The binder covers a surface made mostly of β-strands, with a few adjoining loop residues, on a small soluble extracytoplasmic protein from Paracoccaceae. It is an antibody Fv whose residues are marked HC (heavy chain) or LC (light chain), and numbering runs sequentially along each chain.

Target: MAVLRRLAPIAFAIATTAAASAAFAQEGADGVQIELNRADQRDDACQLVFVARNDGAAGLDQLALEMVLFDRDGGVAKLTLLDFQALPAGRTRVRSFDMQGLDCASLGRVLVNATATCEPQDAPGCTDMTLESRLDEIEVLQ

Starting design: VH: EVQLQQSGAELVKPGASVKISCKASGYTFLISDMNWVKQSRGKSLEWIGYIDPFSGKTNYNQRFKGKATLTVDKSSSTAYIQLNSLTSEDSAVYYCARDYYSQPSTLAYWGQGTSVTVSS VL: DIVMTQTTSSLSASLGDRVTISCRASQDISGYLNWYQQKPDGTVKLLLYYANNLQSGVPSRFSGSGSGTDYSLTISNLEPEDIATYYCQQSSGSPDTFGGGTKLEIK

Computed backbone of the complex, before any changes:
């Protein structure tokens, strides 16, 4: 009597339909999207490069975020403020910030601790804001 | 409104030390590095260094190592520069200046300046 | 050290004129160039940062341009309150360094 149990795992084709459903989660975003894009080591600073996109209908005259930077051991390494300046509606801006006194290799996470300034306060981008990291080695938290 | 209020003018003898204060208000003191700048009479501005008020970490222009010591008092939101072993070459106006939010040495807000006169 | 050179040490102009102040770095500073105004009373203010970004509260008659080693500050429609000394400053390399200044006087 041969055991013919080996064919049941091949029905794994159902998993491909779940992947297609995940693609719809990106539609409808109309706020501000901010991506940590690069971390470039300079002499005494880690330069963080962000790409900010305002997908909303209303521009921001000013956006500044209070940030906490953590080293790879989880210790707080720096408190700072990132001034993204104006973010016009439908536009993309690249903003670079030098984290003085830091090595990029020591940086593990970046936390958005608070919104320090967002003007005008009633703009949708002030409340509908997503920050992500493109970098595997540096996580962005909200 | 961001304000940096410096201590008053100093008239001191050669060899003495002086400590200048810079009281910050109108922003979160710990999130911006504090810089110090020297201006001798009739001359340009010279960057002395900065202090990160959160960590106390300093970075000095090599020309001022041993001359200048930067400190902060977090509880009073006050930065200090101490100048040691004063000579006539140290006679100058000294400014504190706040960094522009993680921009390297972009000195967005300045104190009114403190005149130091070293007379023999 | 990166040397910043402002070849014009003083400059006279009439009200309403357009004035350009030049600044040259001894090496490429990739736009890490700031402009400051020092009034005769010693008050110092940031005008422009990263070559051409206008600081909040600075009149739009001030503008900046340049790249690499060569930068300039332009003041259009000169006004009486523009009597000052103007300094460029690089922040590309440590130590930070300033130009020698350009004193602007109004005829």
């Amino acid at each position: 009597m041969a055991v013919l149990r080996r064919l049941a795992p091949i029905a794994f084709a159902i998993a491909t339909t779940a992947a297609a459903s995940a693609a719809f989660a990106q539609e409808g975003a109309d706020g501000v999207q901010i991506e940590l894009n690069r971390a470039d080591q300079r002499d005494d600073a880690c330069q963080l490069v962000f790409v900010a996109r305002n997908d909303g209908a209303a521009g921001l005259d000013q956006l500044a975020l209070e940030m906490v930077l953590f080293d790879r051991d989880g210790g707080v390494a720096k408190l700072t403020l990132l001034d993204f300046q104006a973010l016009p509606a439908g536009r993309t801006r690249v903003r670079s910030f030098d984290m003085q006194g830091l090595d990029c290799a020591s940086l593990g996470r970046v936390l958005v601790n608070a919104t320090a300034t967002c003007e005008p306060q009633d703009a949708p981008g002030c409340t509908d804001m997503t920050l992500e990291s493109r970098l595997d080695e540096i996580e962005v938290l909200q | 409104e961001v304000q940096l209020q410096q201590s008053g003018a100093e008239l001191v003898k050669p060899g003495a030390s002086v400590k200048i204060s810079c009281k910050a208000s109108g922003y979160t003191f710990l999130i911006s590095d504090m810089n110090w700048v020297k201006q001798s009479r009739g001359k340009s501005l010279e960057w002395i260094g900065y202090i990160d008020p959160f960590s106390g970490k300093t970075n000095y222009n090599q020309r001022f190592k041993g001359k200048a010591t930067l400190t902060v008092d977090k509880s009073s939101s006050t930065a200090y520069i101490q100048l040691n072993s004063l000579t006539s070459e140290d006679s100058a106006v000294y400014y504190c200046a706040r960094d522009y939010y993680s921009q390297p040495s972009t000195l967005a807000y300045w104190g009114q300046g403190t005149s130091v006169t070293v007379s023999s | 050290d990166i040397v910043m050179t402002q070849t014009t040490s003083s400059l006279s102009a009439s009200l309403g004129d357009r004035v350009t102040i030049s600044c040259r770095a001894s090496q490429d500073i990739s736009g890490y160039l700031n402009w400051y105004q020092q009034k005769p009373d010693g008050t110092v203010k940031l005008l422009l940062y990263y070559a051409n970004n206008l600081q909040s509260g600075v009149p739009s008659r001030f503008s900046g341009s340049g790249s690499g080693t060569d930068y300039s500050l332009t003041i259009s429609n000169l006004e009486p309150e523009d009597i000052a000394t103007y300094y460029c400053q690089q922040s590309s390399g440590s130590p930070d360094t300033f130009g020698g200044g350009t004193k602007l006087e109004i005829k």

All structures and outcomes here come from computation, not from experiment. Each variant is built on the best design so far, called the reference, and compared with it.

## Variant 1

Problem: How does asparagine in place of HC Asp52 look for binding?

Solution: Very poor; predicted binding deteriorates sharply. HC Asp52, in CDR-H2, forms a salt bridge with target Lys78, whereas the variant cannot be placed reliably on the target. Asparagine is similar in size but neutral, so the charge probably matters.

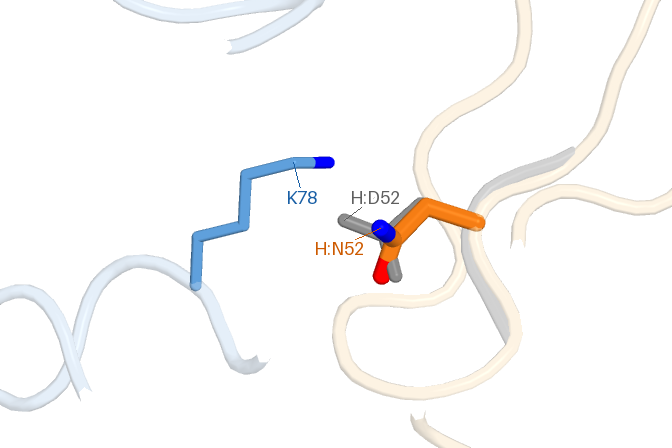
Asparagine (orange) in place of HC Asp52 (gray), overlaid on the reference pose, with target Lys78 (blue). Dashes in these pictures mark polar contacts in a single prediction; the text follows the consensus of the predictions, so the two can differ.

## Variant 2

Problem: Is weaker binding predicted with glutamate in place of HC Phe54, isoleucine in place of HC Tyr101 and threonine in place of LC Ser91?

Solution: Yes, much weaker binding is predicted. HC Phe54 rests against target Val76, Ala77 and Leu79, and HC Tyr101 against target Asp83, while LC Ser91 makes no lasting contact. The variant's position is uncertain. A charge on that hydrophobic patch may be costly, but no change is tested alone.

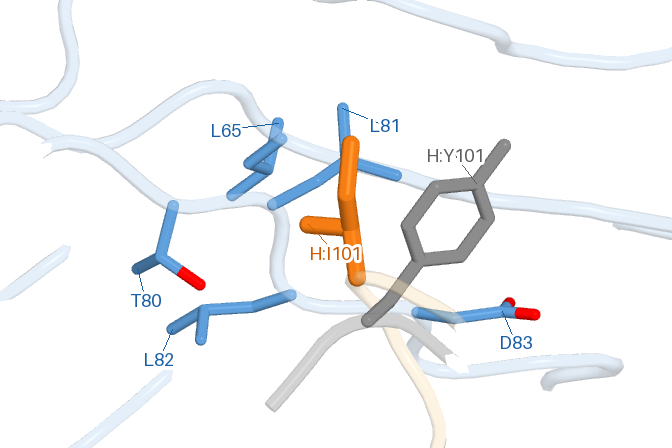
Isoleucine in place of HC Tyr101, overlaid on the reference pose, with target Leu81, Leu82 and Asp83.

## Variant 3

Problem: Would valine in place of LC Tyr32 hurt the binder's grip?

Solution: Yes, it is predicted to weaken binding. This CDR-L1 tyrosine hydrogen-bonds to target Arg42 and Gln47, and no dependable pose emerges with valine, perhaps because it lacks both the reach and the hydroxyl.

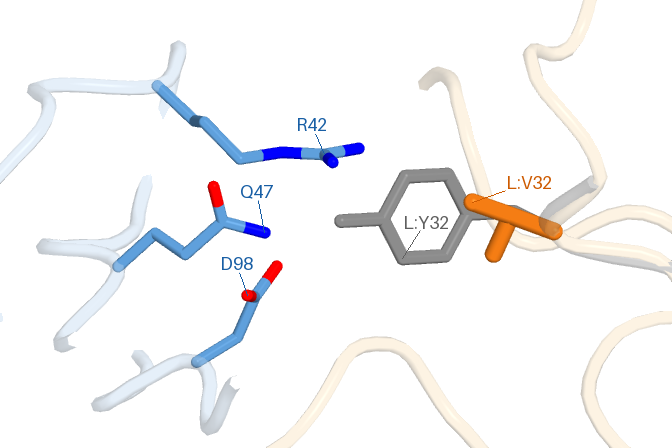
Valine in place of LC Tyr32, overlaid on the reference pose, with target Arg42, Gln47 and Asp98.

## Variant 4

Problem: How does phenylalanine in place of HC Ile31 look for binding?

Solution: Promising: predicted binding improves, and this becomes the reference. In CDR-H1, isoleucine lies against target Leu79, Thr80 and Leu81. Phenylalanine keeps the first two, reaches target Glu66 and makes a backbone hydrogen bond with Leu81. HC Thr28 now bonds to Glu66 and HC Leu30 meets Leu79, suggesting that the broader ring seats the whole loop better.

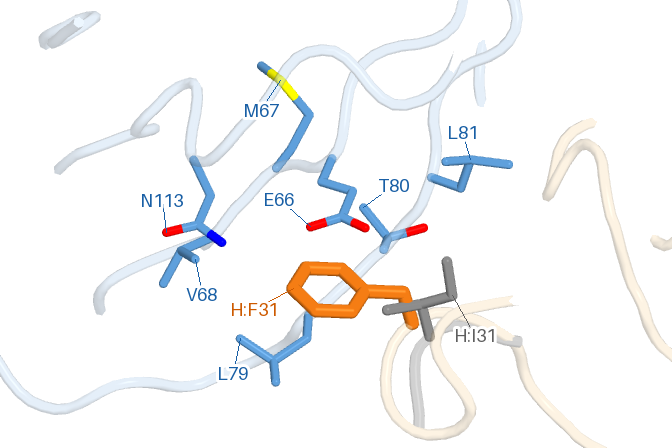
Phenylalanine in place of HC Ile31, with target Glu66, Leu79, Thr80 and Leu81.

## Variant 5

Problem: Is weaker binding expected with phenylalanine in place of HC Tyr101, histidine in place of HC Ser102 and proline in place of LC Tyr49?

Solution: No, comparable binding is expected, and the reference stands. HC Phe101 only grazes target Leu81 and Asp83. HC His102 brushes Leu81, giving up serine's hydrogen bonds to target Thr80 and Asp98. LC Pro49, in the framework, loses tyrosine's bond to target Gln85. However, the pose shifts and LC Tyr50 and Asn53 engage Gln85, which may compensate.

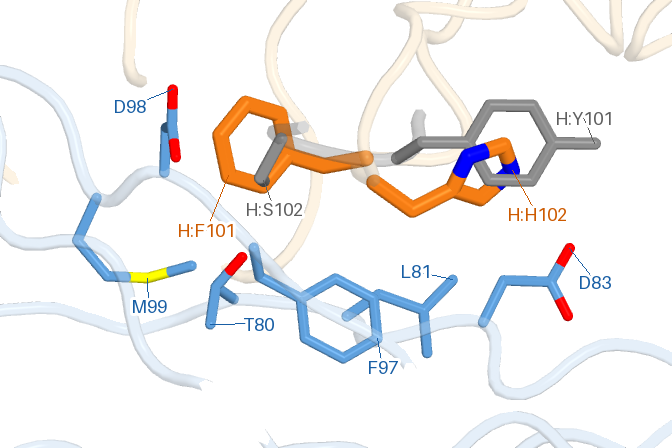
Histidine in place of HC Ser102 and phenylalanine in place of HC Tyr101, with target Thr80, Leu81, Asp83 and Asp98.

## Variant 6

Problem: Would isoleucine in place of HC Ser102 hurt the binder's grip?

Solution: Yes, it is predicted to weaken binding greatly. This CDR-H3 serine bonds to target Thr80 and pairs its backbone with target Asp98; the variant finds no convincing pose. A bulky, branched side chain probably does not fit where the loop currently sits.

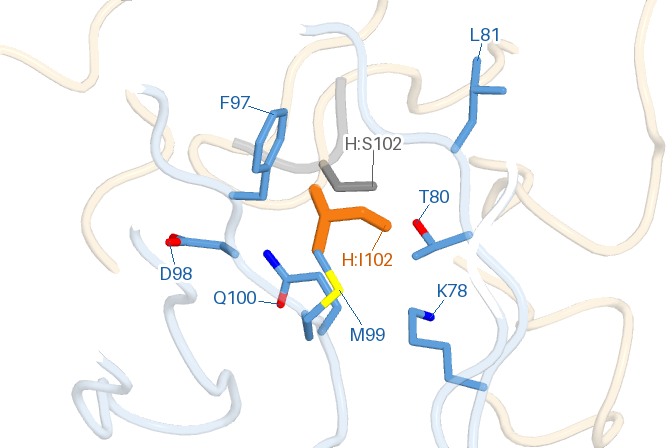
Isoleucine in place of HC Ser102, overlaid on the reference pose, with target Thr80, Phe97 and Asp98.

## Variant 7

Problem: How does alanine in place of HC Ser102 look for binding?

Solution: Promising: computed binding improves, and the change is carried forward. Alanine gives up the bond to target Thr80 but keeps the backbone bond with Asp98, adds one with Leu81 and nestles against Phe97. In this pose, smallness seems more useful than a hydroxyl.

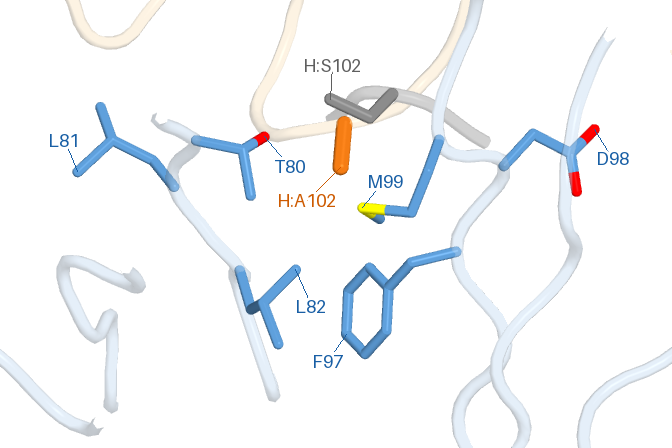
Alanine in place of HC Ser102, with target Thr80, Leu81, Phe97 and Asp98.

## Variant 8

Problem: Is weaker binding predicted with phenylalanine in place of LC Tyr32?

Solution: Yes, far weaker binding is predicted. Tyrosine now only skims target Gln47, and phenylalanine holds no contact; HC Phe54 also loses touch with target Ala77. As with valine, the missing hydroxyl may matter, but these contacts do not explain so large a drop.

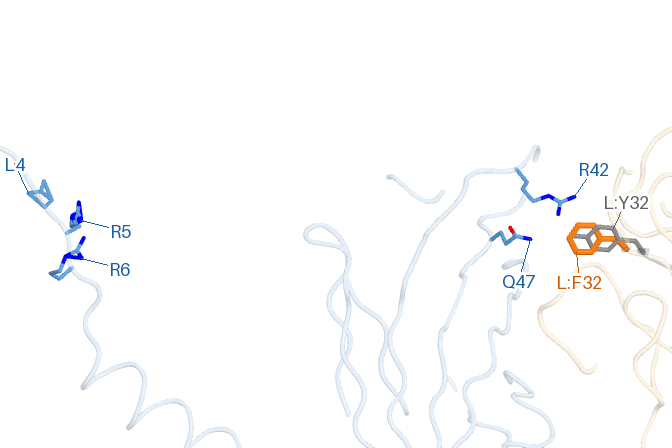
Phenylalanine in place of LC Tyr32, with target Arg42 and Gln47.

## Variant 9

Problem: Would threonine in place of HC Tyr50, valine in place of HC Phe54 and tyrosine in place of LC Ser94 hurt the binder's grip?

Solution: Yes, modelled binding weakens severely. The CDR-H2 rings cover target Gln100 and the patch around Val76, respectively, while LC Ser94 has no regular partner. No trustworthy pose remains. Shrinking both rings plausibly removes useful packing, though the changes cannot be separated.

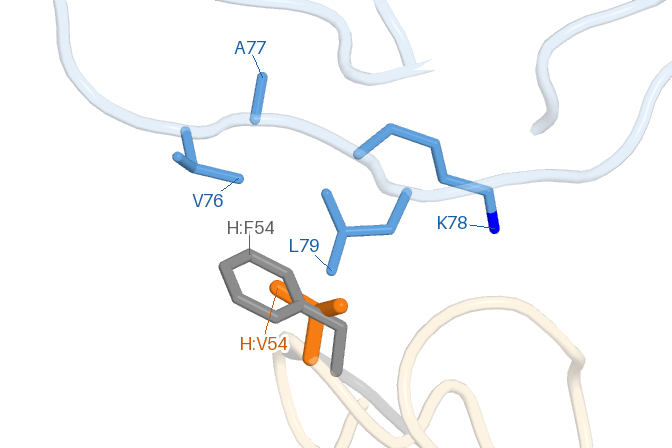
Valine in place of HC Phe54, with target Val76, Ala77, Lys78 and Leu79.

## Variant 10

Problem: How do arginine in place of HC Thr28, asparagine in place of HC Tyr101 and glycine in place of HC Pro104 look for binding?

Solution: Very promising: predicted binding improves greatly, and all three enter the reference. HC Arg28 replaces a hydrogen bond to target Glu66 with a salt bridge. HC Asn101 trades tyrosine's packing along target Leu81 to Asp83 for a backbone bond with Asp83 and contact with Phe97. HC Gly104 exchanges proline's contacts with target Asp98 and Gln100 for a backbone bond with Ser96.

The pose shifts: HC Ala102 moves from target Leu81 to Asp83, and HC Asn59 bonds to target Asp44. Charge pairing and a more flexible CDR-H3 may both help, but neither can be credited alone.

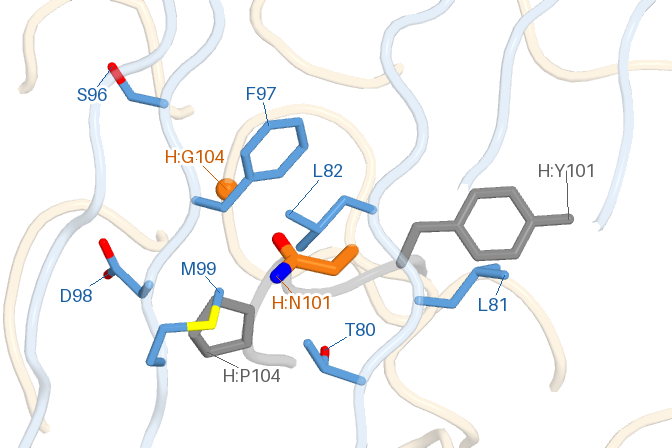
Asparagine in place of HC Tyr101 and glycine in place of HC Pro104, with target Ser96, Phe97 and Asp98.

## Variant 11

Problem: Is weaker binding expected with aspartate in place of HC Asn59?

Solution: Yes, weaker binding is predicted. This CDR-H2 position loses its hydrogen bond to target Asp44, probably because the carboxylates repel. HC Tyr50 also loses its bond to the backbone of target Gly101.

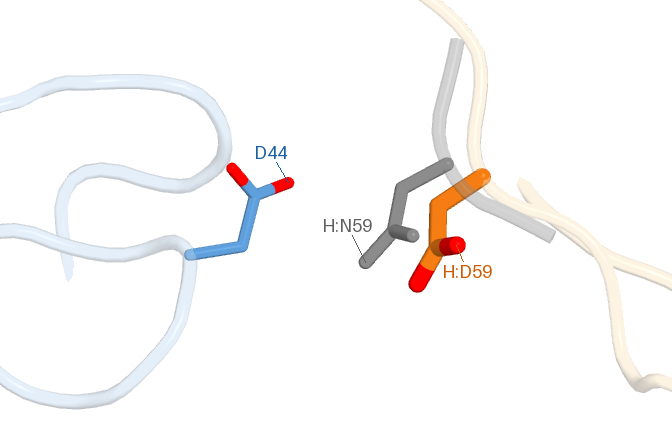
Aspartate in place of HC Asn59, with target Asp44.

## Variant 12

Problem: Would glutamine in place of HC Tyr100, with isoleucine in place of both HC Ala102 and HC Gln103, hurt the binder's grip?

Solution: Yes, binding is expected to weaken. HC Gln100 still bonds to target Asp83 but lacks tyrosine's packing and its bond to target Gln62. HC Ile102 makes only glancing contacts, and HC Ile103 leaves target Gln85 and Arg95 to pair with Ser96. New hydrogen bonds elsewhere in CDR-H3 apparently fail to offset the losses.

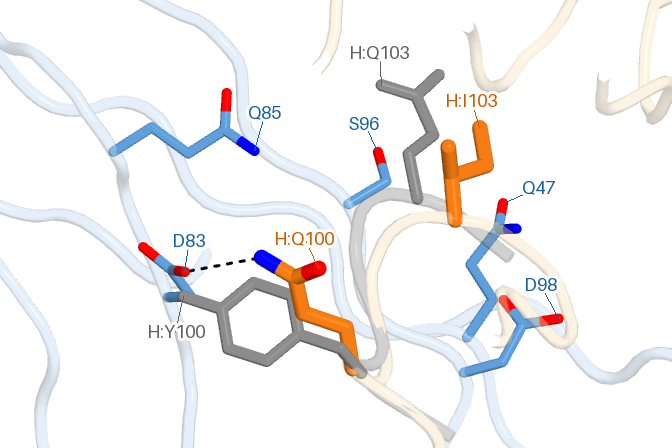
Isoleucine in place of HC Gln103 and glutamine in place of HC Tyr100, with the reference overlaid on the new pose beside target Asp83, Gln85 and Ser96.

## Variant 13

Problem: How does isoleucine in place of HC Ala102 look on its own?

Solution: Unremarkable, with predicted binding about unchanged, so alanine stays. Contact moves from target Asp83 to Gln85. The shifted loop seems to offer room that was missing in variant 6. Variant 12's decline therefore probably involves its other changes.

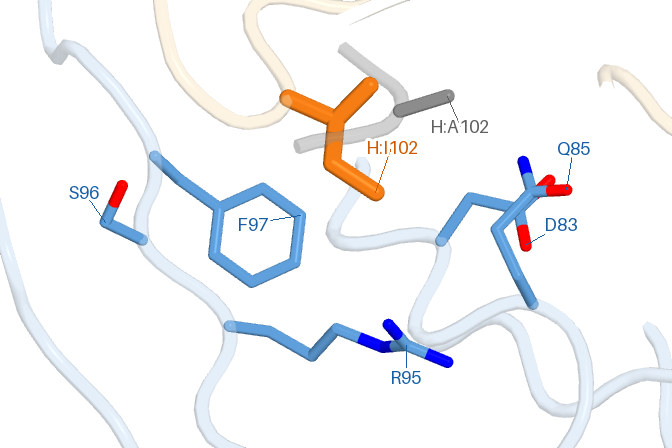
Isoleucine in place of HC Ala102, with target Asp83 and Gln85.

## Variant 14

Problem: Is weaker binding predicted with phenylalanine in place of HC Leu30, isoleucine in place of HC Phe31 and asparagine in place of HC Tyr100?

Solution: Yes, much weaker binding is expected. HC Phe30 scarcely meets target Leu79, where leucine sat snugly, and HC Ile31 loses Leu79 too. HC Asn100 forfeits the bonds to target Gln62 and Asp83 and merely grazes Leu81. Looser packing in both loops may contribute, in unknown shares.

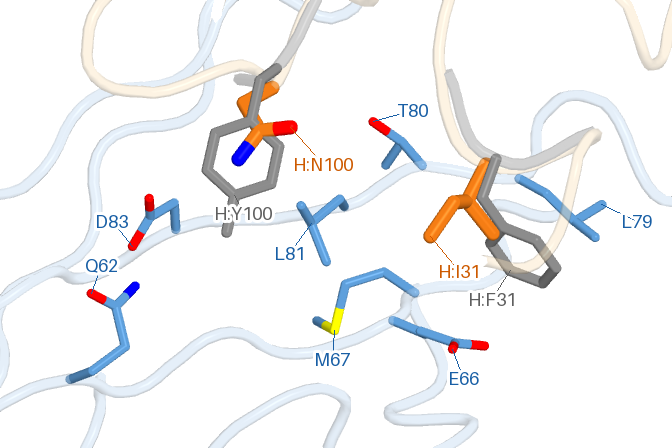
Isoleucine in place of HC Phe31 and asparagine in place of HC Tyr100, with target Gln62, Leu79, Leu81 and Asp83.

## What the target favors

Variant 10 is the best overall, predicted to bind far better than the start. It carries HC Arg28, Phe31, Asn101, Ala102 and Gly104.

Final design: VH: EVQLQQSGAELVKPGASVKISCKASGYRFLFSDMNWVKQSRGKSLEWIGYIDPFSGKTNYNQRFKGKATLTVDKSSSTAYIQLNSLTSEDSAVYYCARDYNAQGSTLAYWGQGTSVTVSS VL: DIVMTQTTSSLSASLGDRVTISCRASQDISGYLNWYQQKPDGTVKLLLYYANNLQSGVPSRFSGSGSGTDYSLTISNLEPEDIATYYCQQSSGSPDTFGGGTKLEIK

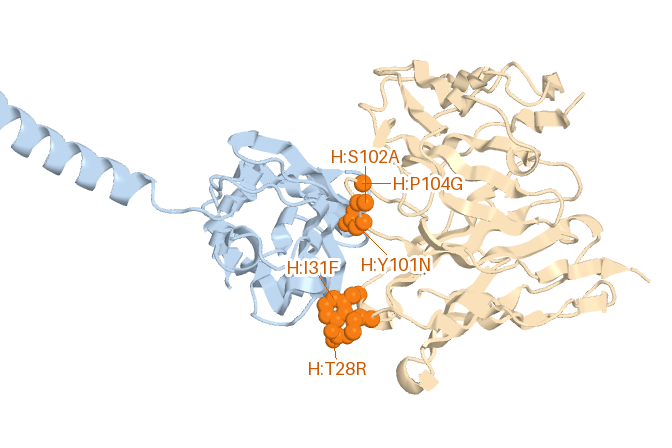
The final complex, with the target pale blue, the binder pale orange and side chains that differ from the start as orange spheres.

The predictions favor matched polar partners: acidic HC Asp33 and Asp52 at target Lys78, neutral HC Asn59 at target Asp44 and, tested only in combination, basic HC Arg28 at target Glu66. They favor hydrophobic cover around target Leu79 from HC Leu30, Phe31 and Phe54, and tyrosines at HC 50, HC 100 and LC 32, although among these only HC 31 and LC 32 are tested singly.

In CDR-H3, they favor backbone pairing with the target's strands, achieved here with compact residues at HC 101, 102 and 104. Tolerance of bulk at HC 102 appears to depend on the pose. They disfavor neutralizing HC 52, making HC 59 acidic, removing the LC 32 hydroxyl, and combinations that strip the rings from HC 54 or HC 100.